Swaps in a nanobody against a PWI splicing factor

The target, splicing factor PWI from Botryosphaeriaceae (possibly a single domain of it): MKLLKSTKFPPEFEEKVDTTKVQMDIMKKWIATKIQQILENDDDMVVDFVYNLLDGERYPDPKKLQIALGGFLHEDAPRFVKEFWSLCLSAQSNKDTLGVPRELLEMKKDEMKQDKVRRIHPV

The starting nanobody, 119 residues long: QVKLQESGGGLVQPGGSLRLSCASSVPLSSFDSMGWYRQAPGKQRELVAGITSNGITVYADSVKGRFTISRDDAKNTVFLQMNSLTTEDTAVYYCNAARIRRRSSRYYWGQGTQVTVSS

Predicted starting complex, target first:
Amino acid sequence: MKLLKSTKFPPEFEEKVDTTKVQMDIMKKWIATKIQQILENDDDMVVDFVYNLLDGERYPDPKKLQIALGGFLHEDAPRFVKEFWSLCLSAQSNKDTLGVPRELLEMKKDEMKQDKVRRIHPV
Amino acid sequence: QVKLQESGGGLVQPGGSLRLSCASSVPLSSFDSMGWYRQAPGKQRELVAGITSNGITVYADSVKGRFTISRDDAKNTVFLQMNSLTTEDTAVYYCNAARIRRRSSRYYWGQGTQVTVSS
């Protein structure tokens, strides 16, 4: 594709992500939240498109993802994919977090606290 | 007024092939993406295949290697070639197109075409 040749990408896009080392369910929640913030709507269509680009890809291509999202997120696509990739690299390099990016640990902890509250105080 | 019209559905035996067409009343370049969704009885509608305005394709895992999405901008038509069909592919198939914008994304749907895979 001509866009791949003419687009400057962050150097971290050269590093591979092995999705078996990343909790992709956590990443998918982050993706949905960020895309809905960028588009200022709760529509899942673009989110589902991204999920399908990632599903079945053990080693996703961040350059292809950025190009694909350019038609949806326009000038926000580079920032989104750079942040996504940085989170994935963080998750796979951090053995203590079991594939959760360090930056998203508070989201995981909050989910665990909410589950405990429901068990103690059922509504 | 954007109109999408599907054609090409029908009854086919397992292992068979079908080609779905979706004709658009407006140029395909006016959309950010087009695609095919399907809904089987009792199931949620799911993305089958999508294609962006800059040519990136996506496929559900269950159809990879068997289905191919393509577009013909001169004919304002998107196609879904479906090969090696199984009974699991039985569903109503919907053409979809999207214009994605802040606060006001617009989605257009065809009426759907039935695909039935049965011996």
């Amino acid at each position: 594709m001509k866009l791949l040749k003419s687009t400057k990408f962050p150097p971290e896009f050269e590093e591979k992500v092995d999705t078996t080392k990343v909790q992709m369910d956590i990443m998918k929640k982050w993706i949905a939240t960020k895309i809905q913030q960028i588009l200022e709507n709760d529509d899942d269509m673009v989110v589902d498109f991204v999920y399908n680009l990632l599903d079945g890809e053990r080693y996703p291509d961040p350059k292809k993802l950025q190009i694909a999202l350019g038609g949806f997120l326009h000038e926000d696509a580079p920032r989104f994919v750079k942040e996504f990739w940085s989170l994935c690299l963080s998750a796979q390099s951090n053995k203590d977090t079991l594939g959760v990016p360090r930056e998203l640990l508070e989201m995981k902890k909050d989910e665990m606290k909410q589950d405990k509250v429901r068990r103690i105080h059922p509504v | 007024q954007v109109k999408l019209q599907e054609s090409g559905g029908g009854l086919v035996q397992p292992g068979g092939s079908l080609r779905l067409s979706c004709a658009s009343s407006v140029p395909l370049s006016s959309f950010d993406s087009m695609g095919w969704y399907r809904q089987a009885p009792g199931k949620q509608r799911e993305l089958v295949a999508g294609i962006t305005s800059n040519g990136i394709t996506v496929y559900a895992d269950s159809v990879k290697g068997r289905f191919t999405i393509s577009r013909d901008d001169a004919k304002n038509t998107v196609f879904l070639q479906m090969n090696s069909l199984t009974t699991e592919d039985t569903a109503v198939y919907y053409c979809n197109a999207a214009r994605i914008r802040r606060r006001s994304s617009r989605y257009y749907w065809g009426q759907g075409t039935q695909v039935t895979v049965s011996s």

The site was largely helical. It included the target's hydrophobic Leu39, Met45, Val46, Phe49, Leu53, Ile67 and Phe72, along with the acidic Glu40, Asp43, Asp55 and Asp76. All structures were computed, and every verdict on binding came from prediction rather than measurement. Numbering runs sequentially along each chain, not by an antibody scheme. Swapped residues are always the binder's, and the residues they touch are the target's.

The first mutant was D32N, in CDR1, where Asp32 lay against target Gly71 and Phe72. Predicted binding was essentially unchanged, and the starting design remained the running best. Asn32 kept the Phe72 contact and hydrogen-bonded to the Gly71 backbone, so the negative charge seemed dispensable.

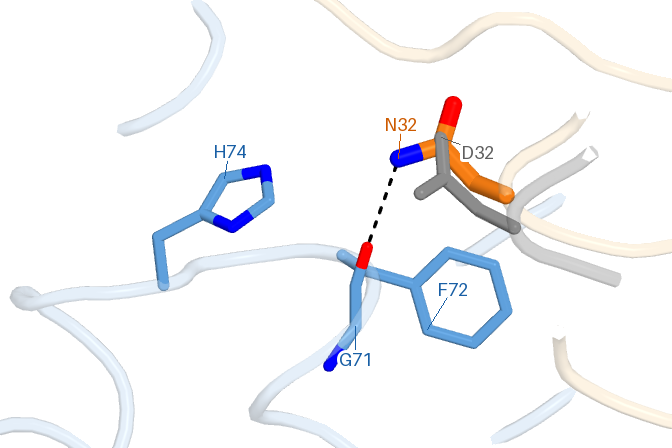
D32N near target Gly71, Phe72 and His74, with the old side chain gray, the new one orange and the target's residues blue. Each close-up shows one of several predicted models, with close polar atoms joined by dashes; the text follows the consensus of the predictions, so the two can differ.

Y107F removed the hydroxyl from CDR3's Tyr107, which hydrogen-bonded to target Asp43 and rested on Asp43 and Met45. The mutant was predicted to bind far worse and was dropped. It could not be placed reliably on the target. Phenylalanine has no donor to offer a carboxylate, which suggested that the hydrogen bond mattered.

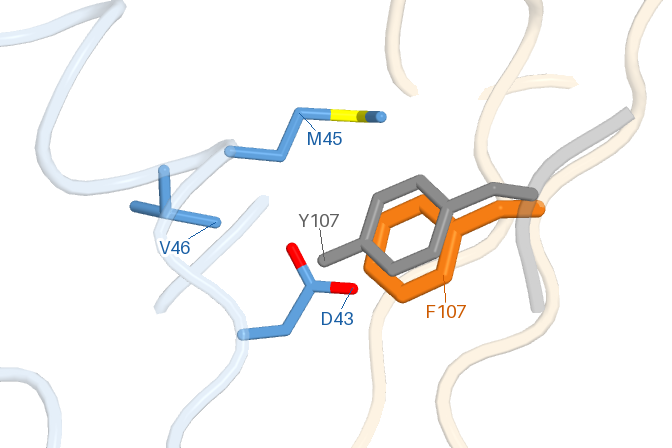
Y107F beside target Asp43, Met45 and Val46.

Next, N54T in CDR2 was paired with S105N in CDR3. Asn54 hydrogen-bonded to the backbone of target Ile67, while Ser105 only grazed Asn41. The pair came out ahead in the prediction and became the running best. Thr54 kept the bond and added packing against Leu3 and Ile67, and the longer Asn105 reached Asp43 with a hydrogen bond. Binder Ile100 also gained a backbone hydrogen bond to target His74, though binder Asp32 left Phe72. Either swap could have supplied the gain.

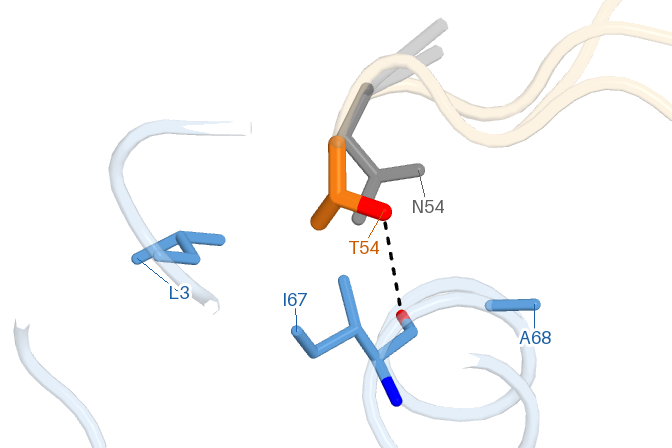
N54T with target Leu3, Ile67 and Ala68.

I56R changed a CDR2 isoleucine nestled among target Met1, Lys64, Ile67 and Ala68. Predicted binding was much weaker, and the swap was discarded. No dependable pose emerged. A long, positive side chain probably suited neither this mostly nonpolar patch nor the nearby lysine.

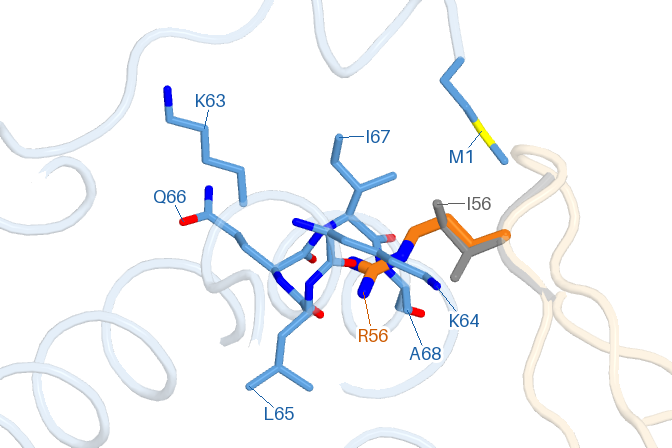
I56R, laid onto the earlier design's pose, among target Met1, Lys64, Ile67 and Ala68.

I100Q and R102D came together in CDR3. Ile100 sat against target Leu39, Val46 and Phe72. Arg102 formed salt bridges with Glu40 and Asp76 and a hydrogen bond to the Ile38 backbone. This mutant fell far behind in the prediction and was not kept. Its placement was uncertain. A polar amide in a hydrophobic cluster and an acid between two acids were both plausible causes.

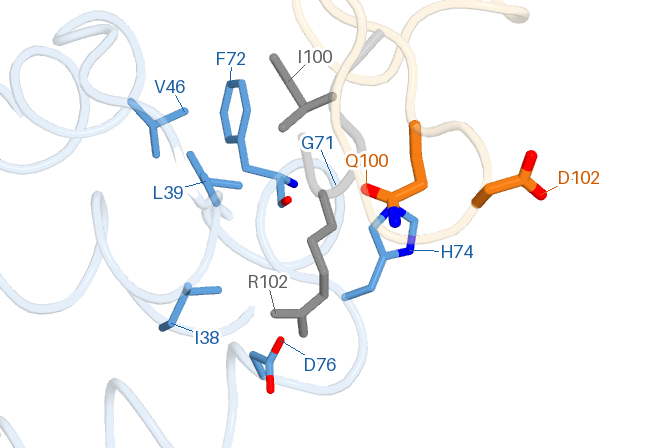
I100Q and R102D with target Ile38, Leu39, Val46, Phe72 and Asp76.

S33T and S53I enlarged two serines, Ser33 touching target Phe72 and Ser53 just brushing Gly71. The combination was predicted to be damaging and was set aside. Thr33 still met Phe72, while Ile53 found no lasting partner. The added bulk apparently bought nothing, but the contacts did not explain the loss.

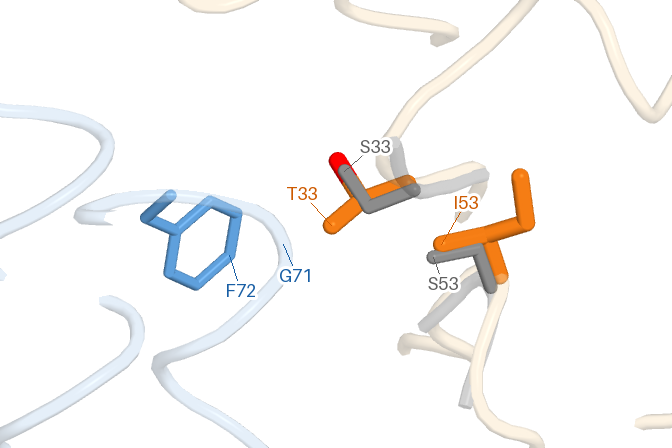
S33T and S53I near target Gly71 and Phe72.

The following mutant combined D32S with Y107H. Asp32 now touched only target Gly71, and Tyr107 still engaged Asp43 and Met45. It was predicted to bind better, and both swaps entered the running best. Ser32 hydrogen-bonded to the Gly71 backbone and regained Phe72. His107 preserved the tyrosine's contacts, including the bond to Asp43 that phenylalanine could not make. Some framework contacts faded, while binder Ala98 reached Met45 and binder Asn105 reached Asn41. Neither swap could be credited alone.

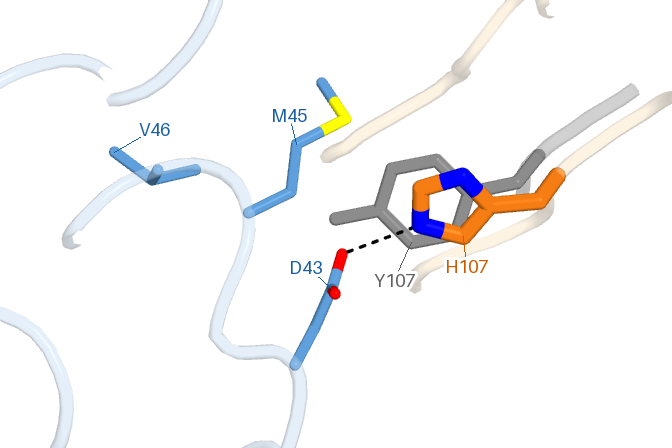
Y107H beside target Asp43, Met45 and Val46.

H107L then replaced the histidine that bonded to target Asp43 and leaned on Met45. Predicted binding was weaker, so histidine stayed. Leu107 lost Asp43 and scarcely reached Met45. Taken together, the variants at this position pointed to a need for a ring that can donate a hydrogen bond.

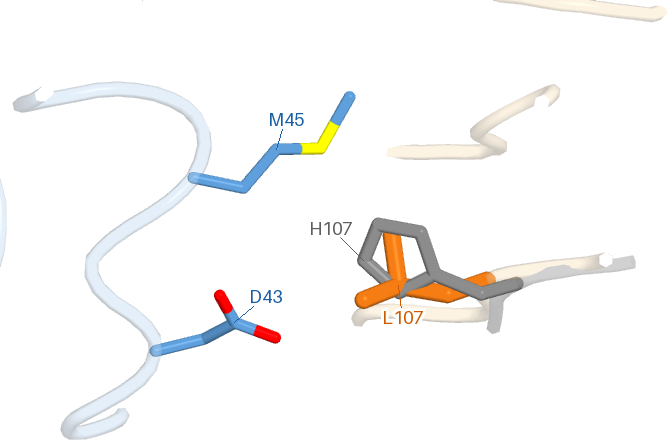
H107L with target Asp43 and Met45.

I56V was tried with R103E. Ile56 contacted target Lys64, Ile67 and Ala68, and Arg103 held a salt bridge to Glu40 and a backbone-to-backbone hydrogen bond with Leu39. The pair was predicted to be severely damaging and was rejected. The shorter Val56 lost Ile67. Glu103 retained the backbone bond but put a negative charge next to Glu40. Repulsion and thinner packing may both have contributed.

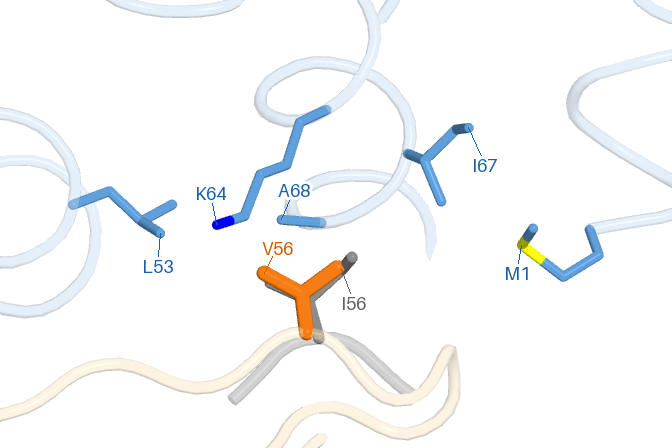
I56V among target Leu53, Lys64, Ile67 and Ala68.

N96T altered a CDR3 residue that was only marginally in touch with target Met45. It came out behind in the prediction, and Asn96 was retained. Thr96 made no consistent contact, binder Val58 lost its packing on Asn52, and binder His107 lost its packing on Asp43. The effect may have been indirect, through the shape of the loop.

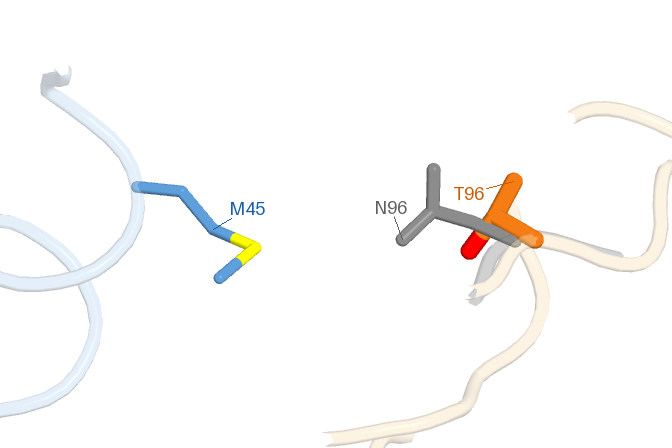
N96T near target Met45.

S32D restored the original aspartate, alongside V58A in CDR2. Ser32 engaged the target's Gly71 backbone and Phe72, and Val58 lay on Phe49, Asn52 and Leu53. The swaps were predicted to be tolerated, without displacing the running best. Asp32 gave up the hydrogen bond, whereas Ala58 kept all the valine's partners, and binder Lys64 bonded to the target's Asn52 backbone. A loss and a gain might have cancelled.

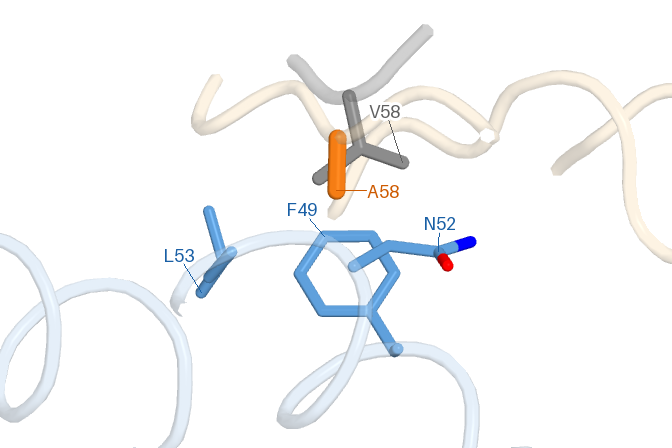
V58A against target Phe49, Asn52 and Leu53.

V58S, on its own, changed that same valine on target Phe49, Asn52 and Leu53. It was predicted to be advantageous and was carried forward. Ser58 kept those neighbors, and binder Lys64 gained hydrogen bonds to the backbones of target Asn52 and Asp55. A smaller side chain perhaps let the framework settle closer, even though binder Asp61 now approached the like-charged Asp55.

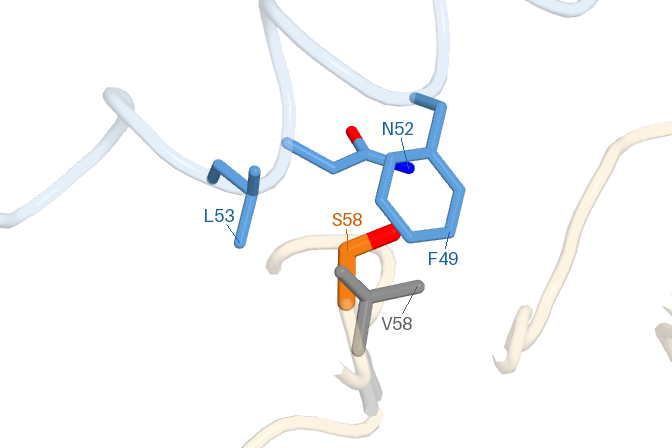
V58S against target Phe49, Asn52 and Leu53.

G50K put a lysine in place of a CDR2 glycine that lightly touched target Phe49. The mutant was predicted to bind much worse and went no further. It yielded no trustworthy pose, probably because there was little room for a long, charged side chain against this hydrophobic surface.

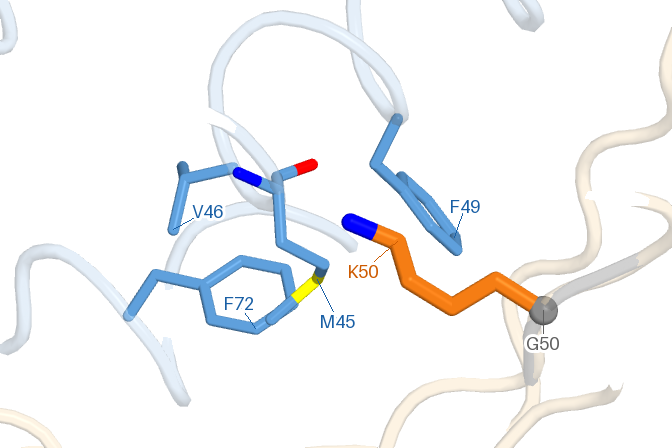
G50K, laid onto the earlier design's pose, near target Met45, Val46, Phe49 and Phe72.

S33G and R103G removed two side chains. Ser33 rested on target Phe72, and Arg103 paired with Glu40 and the Leu39 backbone. Predicted binding held about level, and the running best stood. Gly33 only skimmed Met45 and Phe72. Gly103 lost the salt bridge but kept the backbone bond, while binder Leu47 and Ser58 gained hydrogen bonds to target Asn52 and Phe49, respectively. The salt bridge thus looked expendable, at least alongside Gly33.

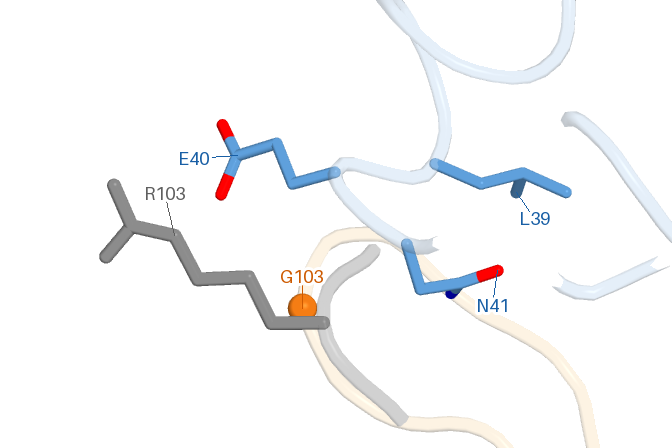
R103G beside target Leu39, Glu40 and Asn41.

S33G appeared again, now with T52A in CDR2. Ser33 touched target Phe72, and Thr52 touched Phe49, Ala68 and Phe72. Predicted binding was stronger, making this the running best. Ala52 kept the threonine's partners, Gly33 made only light contact, and the backbone of binder Leu47 again bonded to target Asn52. Smaller residues may have fitted more closely over the phenylalanines, though neither swap was tested singly.

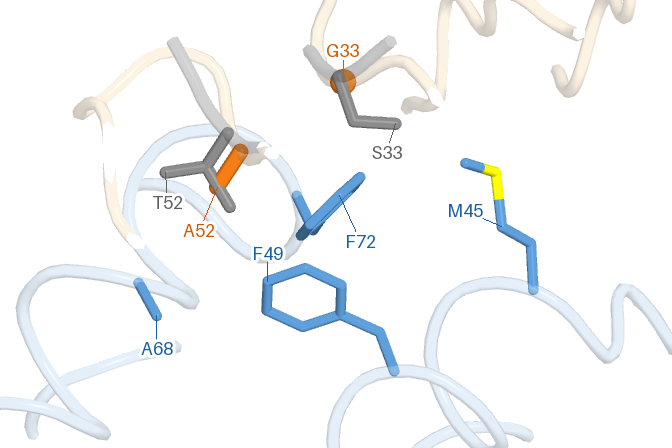
T52A and S33G with target Met45, Phe49, Ala68 and Phe72.

M34L was combined with S58H. CDR1's Met34 hardly reached target Met45, while Ser58 lay on Phe49, Asn52 and Leu53. The mutant came out far behind in the prediction and was abandoned. Leu34 had no stable contact. His58 kept the serine's neighbors, but binder Leu47 lost its hold on target Asp48, Phe49 and Asn52. The bulky ring may have propped the framework away, although M34L could have shared the blame.

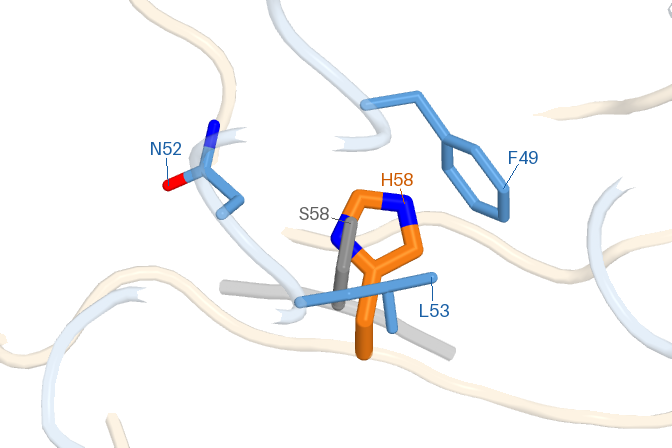
S58H against target Phe49, Asn52 and Leu53.

I51L changed a CDR2 residue in faint contact with target Phe49. The prediction showed no real difference, and Ile51 stayed. Leu51 was just as peripheral, which likely explained the tolerance. Binder Arg101 gained a backbone hydrogen bond to target Asn41, while binder Ser32 and Ile100 lost their bonds to Gly71 and His74.

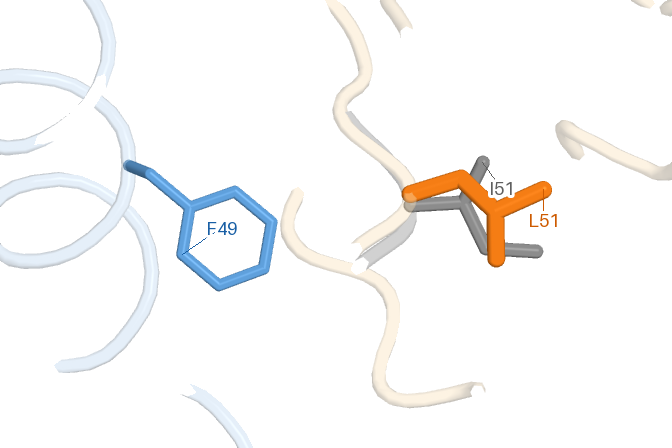
I51L near target Phe49.

G35R was paired with I56V. CDR1's Gly35 grazed target Met45, and Ile56 packed against Lys64, Ile67 and Ala68. The two were predicted to be highly damaging and were not adopted. The pose shifted, Arg35 found no steady partner, Val56 only brushed Ile67, and binder Leu47 lost its contacts. Crowding by arginine was a possible cause, but the shortened residue 56 could also have played a part.

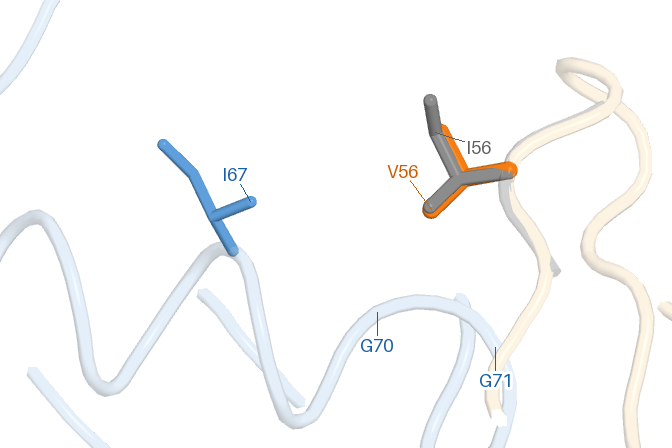
I56V near target Ile67, Gly70 and Gly71, with the old binder laid onto the new pose.

The best design overall carried D32S, S33G, T52A, N54T, V58S, S105N and Y107H. It was predicted to bind far better than the start, with a confidently modelled interface.

Its sequence: QVKLQESGGGLVQPGGSLRLSCASSVPLSSFSGMGWYRQAPGKQRELVAGIASTGITSYADSVKGRFTISRDDAKNTVFLQMNSLTTEDTAVYYCNAARIRRRSNRHYWGQGTQVTVSS

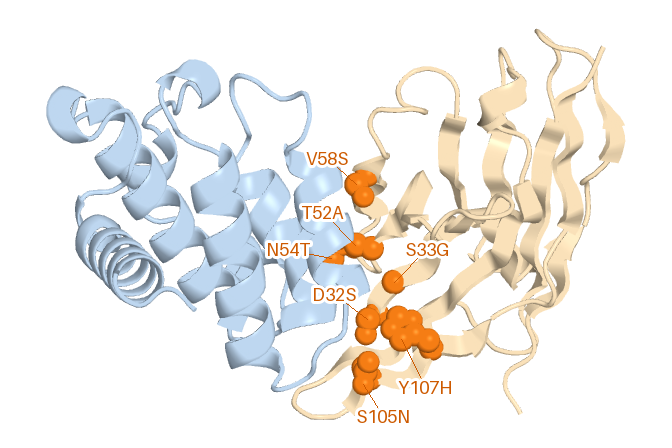
The final complex, with the target pale blue, the binder pale orange and the side chains that differ from the start as orange spheres.

On this target, the predictions favored hydrophobic anchors, with binder Ile56 on target Ile67 and Ala68, and binder Ile100 on Leu39, Val46 and Phe72. Around the target's Phe49 and Phe72, they favored small residues at binder positions 33, 50, 52 and 58. Binder Ser32 and Thr54 supplied hydrogen bonds to the target backbone, as did the framework's Leu47 and Lys64.

Facing the target's acids, the favored CDR3 had Arg102 between Glu40 and Asp76, a backbone bond from position 103 to Leu39, and both Asn105 and a hydrogen-bonding ring at 107 on Asp43. The predictions argued against a purely nonpolar residue at 107, long charged residues at 50 or 56, and threonine at 96. On evidence from paired swaps only, they also disfavored acids at 102 or 103, glutamine at 100, valine at 56 and bulk at 35 or 58.